# Reshaping a minibinder against a C_GCAxxG_C_C family protein

The surface this binder covers lies mostly at the C-terminal end of its target, where a helix runs out into a tail and exposed methionine, leucine and proline side chains sit beside arginines. The target is a C_GCAxxG_C_C family protein from the Cyanobacteriota/Melainabacteria group, and its partner is a helical minibinder of 75 residues.

Target sequence: MHHQKAKNIFLGRDGEIRGNCAEAVLRAFKDTMGVEENLLALAKGHGGGRAPEGYCGAYYVAKLLIEKYCCLEKTQEFEQYFKELASSLKCNEIRQARKLSCVGCVEKAAEFIATARTNKMRAQLPNLS

Starting binder: VKKEIMKIMDQAIPMIMEMLAAGKSEKKIKKATKKFMKKNFKALAKKYPKEAKKIKRDLKAMNKYVDRQVHSQLN

Structure prediction before any mutation:
Amino acid sequence: MHHQKAKNIFLGRDGEIRGNCAEAVLRAFKDTMGVEENLLALAKGHGGGRAPEGYCGAYYVAKLLIEKYCCLEKTQEFEQYFKELASSLKCNEIRQARKLSCVGCVEKAAEFIATARTNKMRAQLPNLS
Amino acid sequence: VKKEIMKIMDQAIPMIMEMLAAGKSEKKIKKATKKFMKKNFKALAKKYPKEAKKIKRDLKAMNKYVDRQVHSQLN
């Protein structure tokens, strides 16, 4: 599961080199979305609340992946999904609310992307009859 | 029969996604998925012999679908 791979990267488990929350989300999809090296380099600087405007790094990079490789409509849906689970998009506010841990943010962001891709694949099933 | 074919594909799609997340090769994912579908479609054709030709055509269509989806997901 992509969300499990993202968790393992964030935690440095299962043979993965440890990454920050932004790196964990991006690296979980590197092999399956053609994630460019410039996005991976960008993610190195966006962990620990260093994403633009104090955004959660996991949220920020997941939004970029959705914008580039899915569709703009899904970015709005992802925003509402993430706010509901984490109570905020800003790293310090998420930590203060204590509704979702940093590893939880990584997991849920990756899970949303994977679910969106699965639903797209299911929608493309050929007609029977 | 349509419901049962869709049930088989509802199992196959998560199989594909699991193998993608595990980093399996395109060839390996296609082979494992097609083997799973062939086994289940053959069992379905035995259960509904009057619809066996339709089930065989649907399997052929689903094999092509798997080829396209695995290629698309890896490129």
């Amino acid at each position: 599961m992509h969300h499990q791979k993202a968790k393992n990267i964030f935690l440095g488990r299962d043979g993965e080199i440890r990454g920050n929350c932004a790196e964990a989300v991006l690296r979980a999809f590197k092999d399956t979305m053609g994630v460019e090296e410039n996005l991976l380099a960008l993610a190195k600087g966006h962990g620990g609340g260093r994403a633009p405007e104090g955004y959660c790094g996991a949220y920020y990079v997941a939004k970029l992946l959705i914008e580039k490789y899915c569709c703009l409509e899904k970015t709005q849906e992802f925003e509402q999904y993430f706010k509901e689970l984490a109570s905020s998009l800003k790293c310090n506010e998420i930590r203060q609310a204590r509704k979702l841990s940093c590893v939880g943010c990584v997991e849920k962001a990756a899970e949303f992307i994977a679910t969106a891709r699965t639903n797209k694949m299911r929608a493309q099933l050929p007609n029977l009859s | 029969v349509k419901k049962e074919i869709m049930k088989i594909m509802d199992q196959a799609i998560p199989m594909i996604m699991e193998m993608l997340a595990a980093g399996k090769s395109e060839k390996k994912i296609k082979k494992a998925t097609k083997k799973f579908m062939k086994k289940n479609f053959k069992a379905l054709a035995k259960k509904y012999p009057k619809e066996a030709k339709k089930i065989k055509r649907d399997l052929k269509a689903m094999n092509k679908y798997v080829d396209r989806q695995v290629h698309s997901q890896l490129n």

The binder's first and third helices share a hydrophobic strip formed by target Met121, Leu125, Pro126 and Leu128. At the edges, the binder meets target Arg117, Arg122, Thr32 and the N-terminus.

Nothing here is measured: every structure is modelled, and every effect comes from comparing predicted interfaces. Each mutant is built from and judged against the working design, the best sequence so far.

## 1. Positions 9 and 69

Isoleucine in place of Met9, with glutamate in place of Gln69, is predicted to be harmless but brings no gain. In the first helix, Ile9 rests on target Leu125 as methionine does. In the third, Glu69 stays against target Met121 and touches Gln124 without the former hydrogen bond. Small gains and losses along the target's tail may cancel out, and neither substitution is kept.

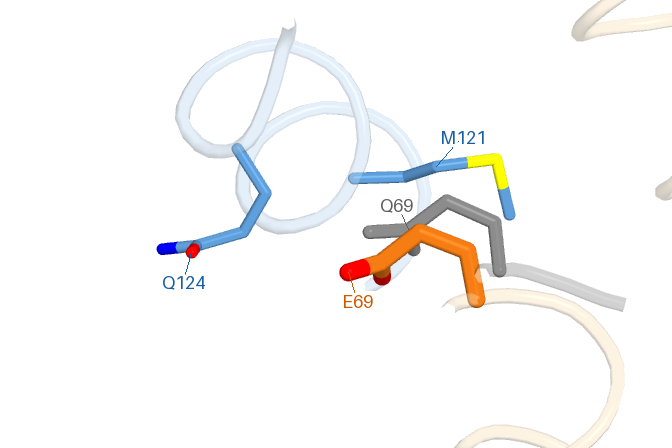
Glutamate in place of Gln69 beside target Met121 and Gln124, with the old side chain gray, the new one orange and target residues blue. The close-ups each come from a single predicted structure, whose polar contacts are dashed; the text counts only contacts that most of the models share.

## 2. Position 54

Arginine in place of Lys54 is predicted to be neutral. This third-helix lysine only grazes target Ser129, whereas arginine lies against it. Exchanging one long, positive side chain for another at the rim seems to matter little, and the working design keeps lysine.

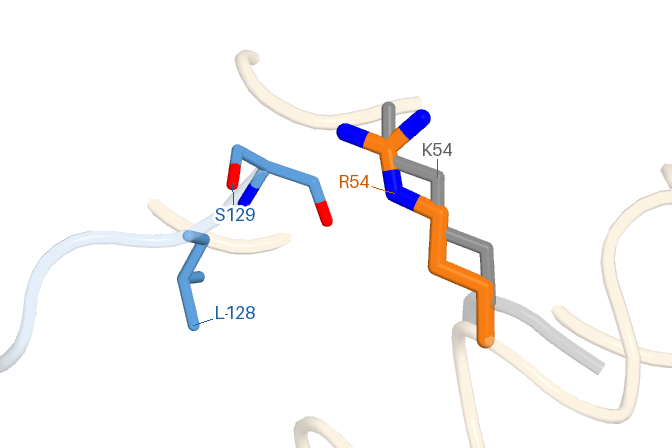
Arginine in place of Lys54, near target Leu128 and Ser129.

## 3. Positions 62 and 65

With valine in place of Met62 and serine in place of Tyr65, the predicted effect is very harmful. Both original residues face the strip from the third helix. Met62 covers target Leu125, Pro126 and Leu128, while Tyr65 spans Met121, Gln124, Leu125 and Pro126 and hydrogen-bonds to the Met121 backbone. The mutant cannot be placed reliably on the target, so its contacts are unknown. The shorter side chains probably leave the strip poorly covered.

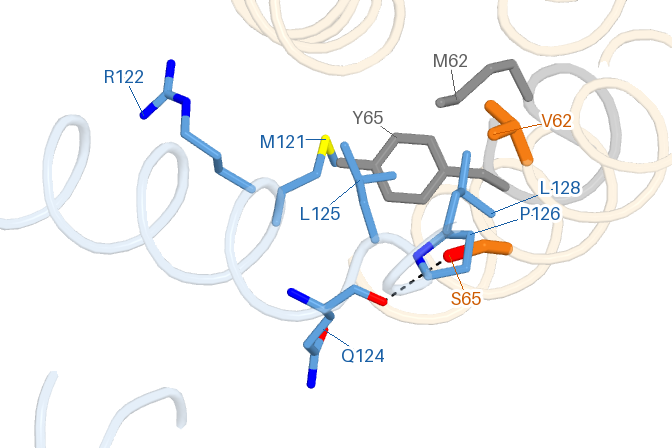
Serine in place of Tyr65 and valine in place of Met62, with target Met121, Gln124, Leu125, Pro126 and Leu128.

## 4. Positions 5 and 65

Glutamine in place of Ile5 and lysine in place of Tyr65 are together predicted to be severely harmful. In the working design, first-helix Ile5 touches target Leu128, and Tyr65 lays a broad ring on the strip. Again, no trustworthy arrangement of the complex emerges. Flexible polar side chains are plausibly poor partners for this nonpolar surface, though the blame cannot be divided between them.

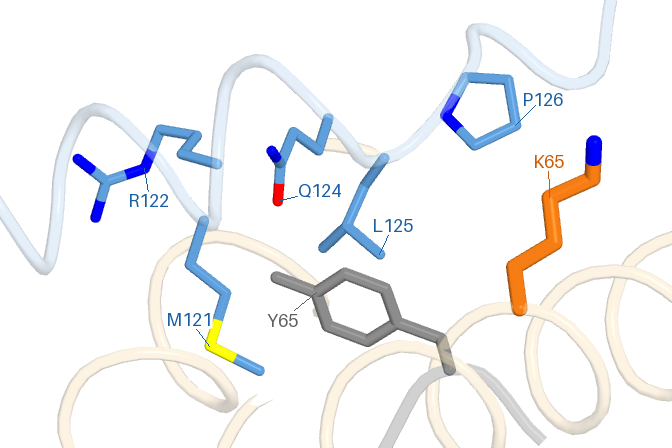
Lysine in place of Tyr65, with target Met121, Gln124, Leu125 and Pro126.

## 5. Positions 69 and 73

Putting methionine in place of Gln69 and lysine in place of Gln73 is predicted to be helpful. Met69 gives up a hydrogen bond to target Gln124 but offers Met121 a nonpolar neighbour. In the binder's closing loop, Gln73 touches target Met121 and bonds to Arg117 through both side chain and backbone. Lys73 keeps the backbone bond and reaches toward target Thr32, Met33 and Gly34, hydrogen-bonding to the Asp31 backbone.

Binder Met17 also gains contact with target Ala114 and Arg117. The benefit could come from better hydrophobic matching, the wider footprint or both. The pair enters the working design.

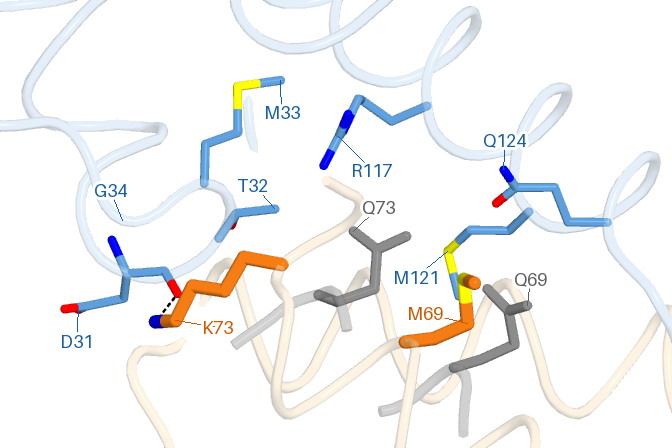
Lysine in place of Gln73 and methionine in place of Gln69, with target Asp31 to Gly34, Arg117, Met121 and Gln124.

## 6. Positions 13 and 16

This mutant has valine in place of Ile13 and methionine in place of Ile16, a combination predicted to be harmful. Both first-helix positions keep their target partners: Thr118, Met121, Arg122 and Leu125 for position 13, and Met121 for position 16. Those contacts do not explain the decline. Valine, one carbon smaller, may fill the space less snugly, and binder Met17 also loses touch with target Arg117. Both isoleucines stay.

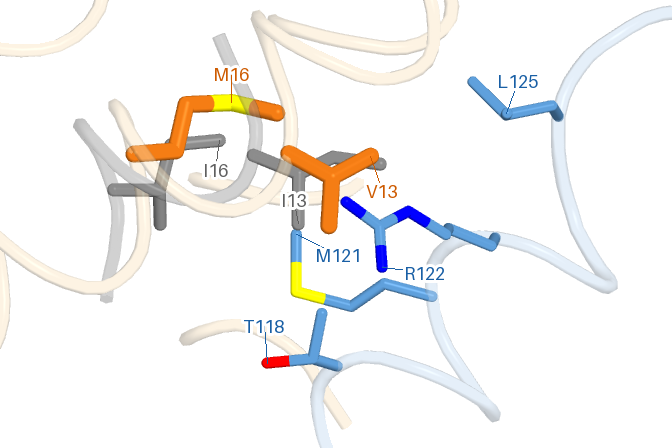
Valine in place of Ile13 and methionine in place of Ile16, with target Thr118, Met121, Arg122 and Leu125.

## 7. Positions 21 and 23

Serine in place of both Ala21 and Gly23 is predicted to be helpful. At the end of the first helix, Ala21 already touches target His2 and bonds to Lys5 through its backbone. Ser21 preserves this, adding contact with target Met1 and a hydrogen bond to its backbone. In the following loop, Gly23 hardly reaches target Asp31, whereas Ser23 hydrogen-bonds to Asp31 and Lys5. Small hydroxyl side chains appear to suit this polar edge, and both are carried forward.

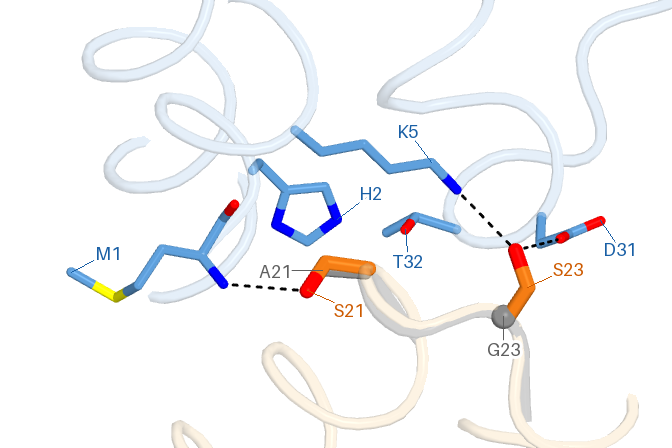
Serine in place of Ala21 and Gly23, with target Met1, His2, Lys5, Asp31 and Thr32.

## 8. Positions 21 and 57

Methionine in place of Ser21, alongside tyrosine in place of Arg57, is predicted to be strongly harmful. Met21 touches target Met1, His2, Lys5 and Thr32, but the hydrogen bonds at this position disappear. In the third helix, Tyr57 likewise trades a hydrogen bond to target Ser129 for simple contact, and binder Met17 parts from target Ala114 and Arg117. Added bulk apparently cannot make up for these losses, and the mutant is dropped.

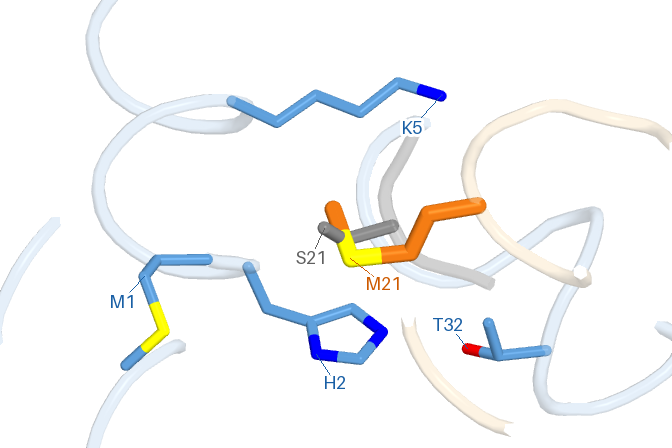
Methionine in place of Ser21, with target Met1, His2, Lys5 and Thr32.

## 9. Position 73

Histidine in place of Lys73 is predicted to be very harmful. In the model of the current working design, lysine only brushes target Arg117, while histidine settles against Arg117 and Met121. More local contact need not mean a better interface. Elsewhere, binder Met17 loses target His2 and Arg117, and binder Asp10 sits less closely against target Arg122, suggesting that the ring disturbs how the first helix is seated. Lysine remains.

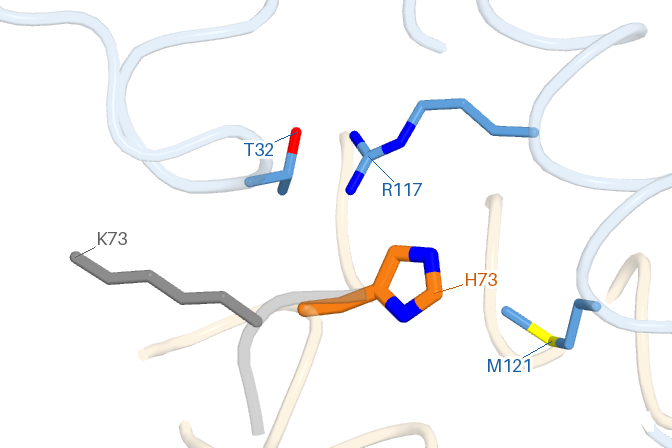
Histidine in place of Lys73 near target Thr32, Arg117 and Met121, with the old binder superimposed on the new pose.

## 10. Position 2

Arginine in place of Lys2 is predicted to be harmless, with no real advantage. Either side chain leans on target Leu128 from the start of the first helix, presumably through its hydrocarbon stem. Binder Met6 loses contact with target Leu125 at no evident cost. The working design is unchanged.

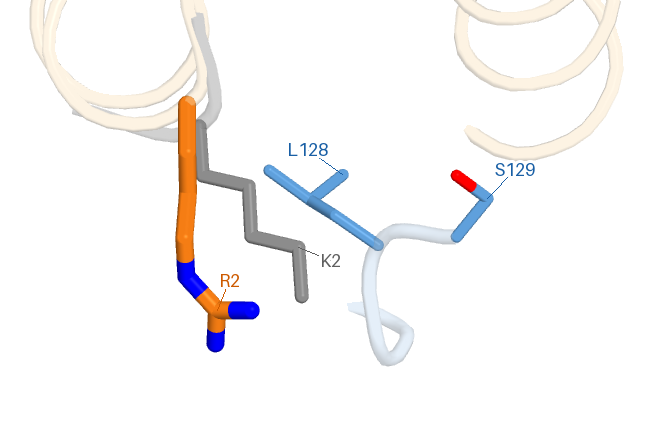
Arginine in place of Lys2, beside target Leu128 and Ser129.

## 11. Positions 6 and 73

For valine in place of Met6 with histidine in place of Lys73, the predicted result is severely harmful. Met6 bridges target Leu125 and Leu128 from the first helix, but valine reaches only Leu128. His73 replaces lysine's glancing contact with a hydrogen bond to target Arg117 and packing against Arg117 and Met121. Binder Asp10 and Met17 suffer the same losses as in mutant 9. Histidine alone could account for the damage, so valine's share is uncertain. Neither is kept.

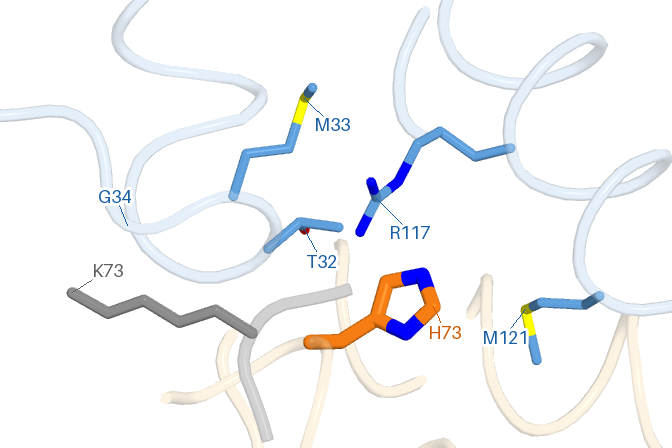
Histidine in place of Lys73, with target Thr32, Met33, Gly34, Arg117 and Met121.

## 12. Positions 10 and 21

Tyrosine in place of Asp10 and methionine in place of Ser21 are jointly predicted to be harmful. In the first helix, Tyr10 lies against target Arg122 and Leu125 but cannot reproduce aspartate's salt bridge to Arg122. Met21 again touches the target's N-terminal residues without serine's hydrogen bonds. Both substitutions exchange polar pairing for bulk, so either may be responsible, and both are discarded.

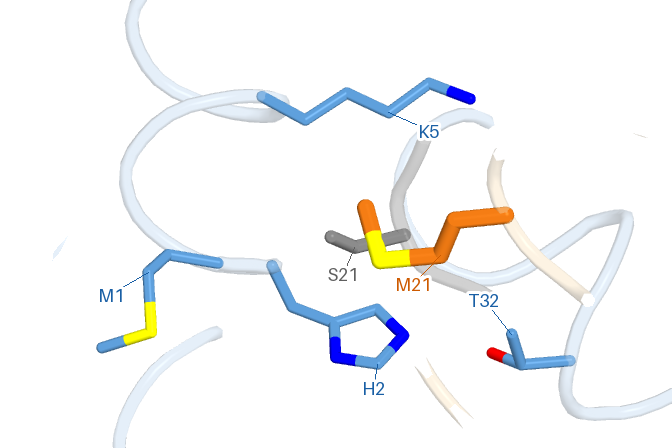
Methionine in place of Ser21, shown with target Met1, His2, Lys5 and Thr32.

## 13. Position 75

Phenylalanine in place of Asn75, the binder's last residue, is predicted to be helpful. Asparagine scarcely meets target Tyr69 and Arg117. Phenylalanine nestles among target Met33, Ile66, Tyr69, Cys70, Ile113, Ala116 and Arg117, and its backbone hydrogen-bonds to that of Tyr69. The backbones of binder Met69 and Ser72 also gain bonds to target Arg117.

This lone substitution owns the improvement, most likely because its ring fills a largely hydrophobic pocket and anchors the loop. It joins the working design.

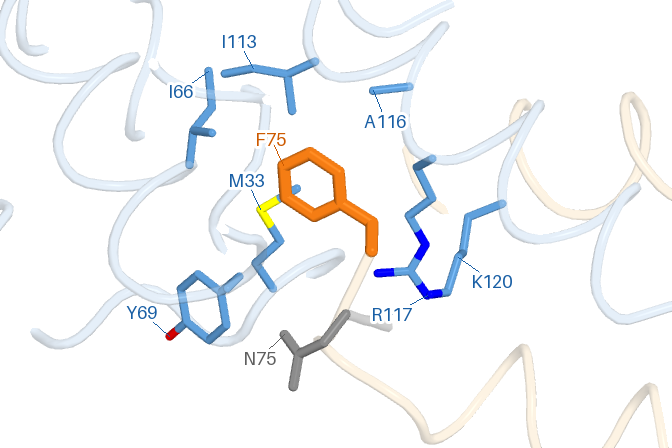
Phenylalanine in place of Asn75 among target Met33, Ile66, Tyr69, Ile113, Ala116 and Arg117, with the old binder superimposed on the new pose.

## 14. Positions 74 and 75

Introducing isoleucine in place of Leu74 and glutamate in place of Phe75 is predicted to be harmful. Leu74 rests on target Tyr69, whereas Ile74 only skims Met33, Gly34 and Tyr69. Glu75 leaves the pocket, retaining just a faint contact with target Tyr69. Burying a charge among nonpolar groups is costly, so position 75 is the likelier cause, although the pair does not isolate it. The working design keeps its ending.

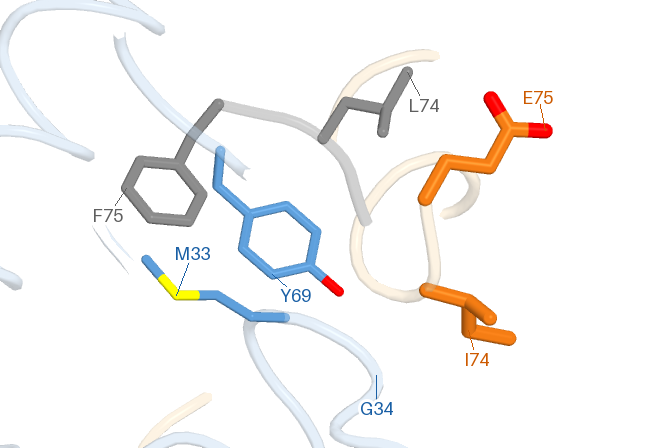
Glutamate in place of Phe75 and isoleucine in place of Leu74 near target Met33, Gly34 and Tyr69, with the old binder superimposed on the new pose.

## 15. Positions 5 and 13

Valine in place of Ile5, combined with phenylalanine in place of Ile13, is predicted to be highly harmful. Ile5 normally meets target Leu128, and Ile13 sits among target Met121, Arg122 and Leu125. The mutant's placement is too uncertain for contacts to be read. A rigid ring may crowd the centre of the interface, while valine may fall short of Leu128. Neither is adopted.

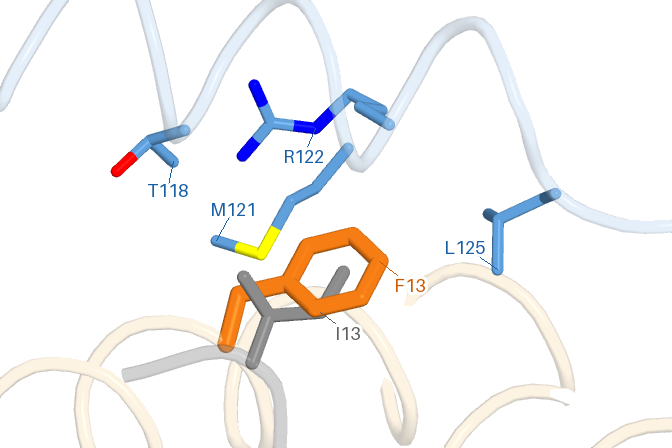
Phenylalanine in place of Ile13, with target Thr118, Met121, Arg122 and Leu125.

## 16. Positions 23 and 65

Leucine in place of both Ser23 and Tyr65 is predicted to be very harmful. No dependable model of the complex results, but leucine plainly lacks the hydroxyl that links Ser23 to target Lys5 and Asp31, and Tyr65 to the target Met121 backbone. Hydrophobicity alone may be insufficient at position 65, though the loss at position 23 could also explain the outcome. The mutant is set aside.

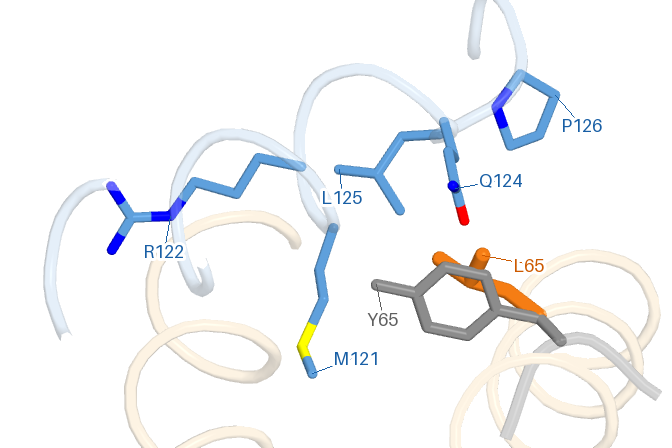
Leucine in place of Tyr65, with target Met121, Gln124, Leu125 and Pro126.

## The resulting design

The best design overall is mutant 13, which differs from the start by Ser21, Ser23, Met69, Lys73 and Phe75. Its interface is modelled with confidence and is predicted to be far better than the original.

Final binder: VKKEIMKIMDQAIPMIMEMLSASKSEKKIKKATKKFMKKNFKALAKKYPKEAKKIKRDLKAMNKYVDRMVHSKLF

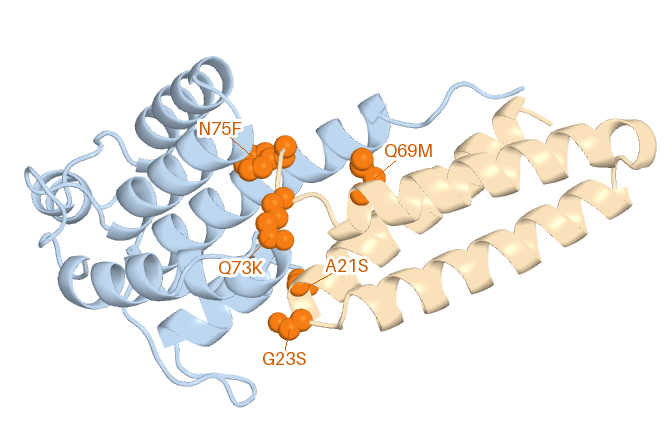
The whole final complex, with the target pale blue, the binder pale orange and side chains that differ from the start as orange spheres.

## What this target wants from a binder

The predictions favor close-fitting nonpolar cover for the target strip from Met121 to Leu128, supplied by binder Ile5, Met6, Met9, Ile13, Ile16, Met62, Tyr65 and Met69. Every mutant lacking Tyr65 fares far worse, although each also carries a second substitution. Phenylalanine at binder position 75 adds an anchor in the pocket around target Ile66, Tyr69 and Ile113, and is the only gain traced to a single substitution.

Around this core, the models favor matched polar groups: serines at binder positions 21 and 23 for the target's N-terminus and Asp31, and probably Asp10 opposite target Arg122. At binder positions 2 and 54, lysine and arginine serve about equally well.

The predictions argue most directly against histidine at binder position 73. The paired substitutions also caution against bulky nonpolar residues at 21 and 23, resizing Ile13, shrinking Met62, removing the ring at 65 and placing a negative side chain at 75.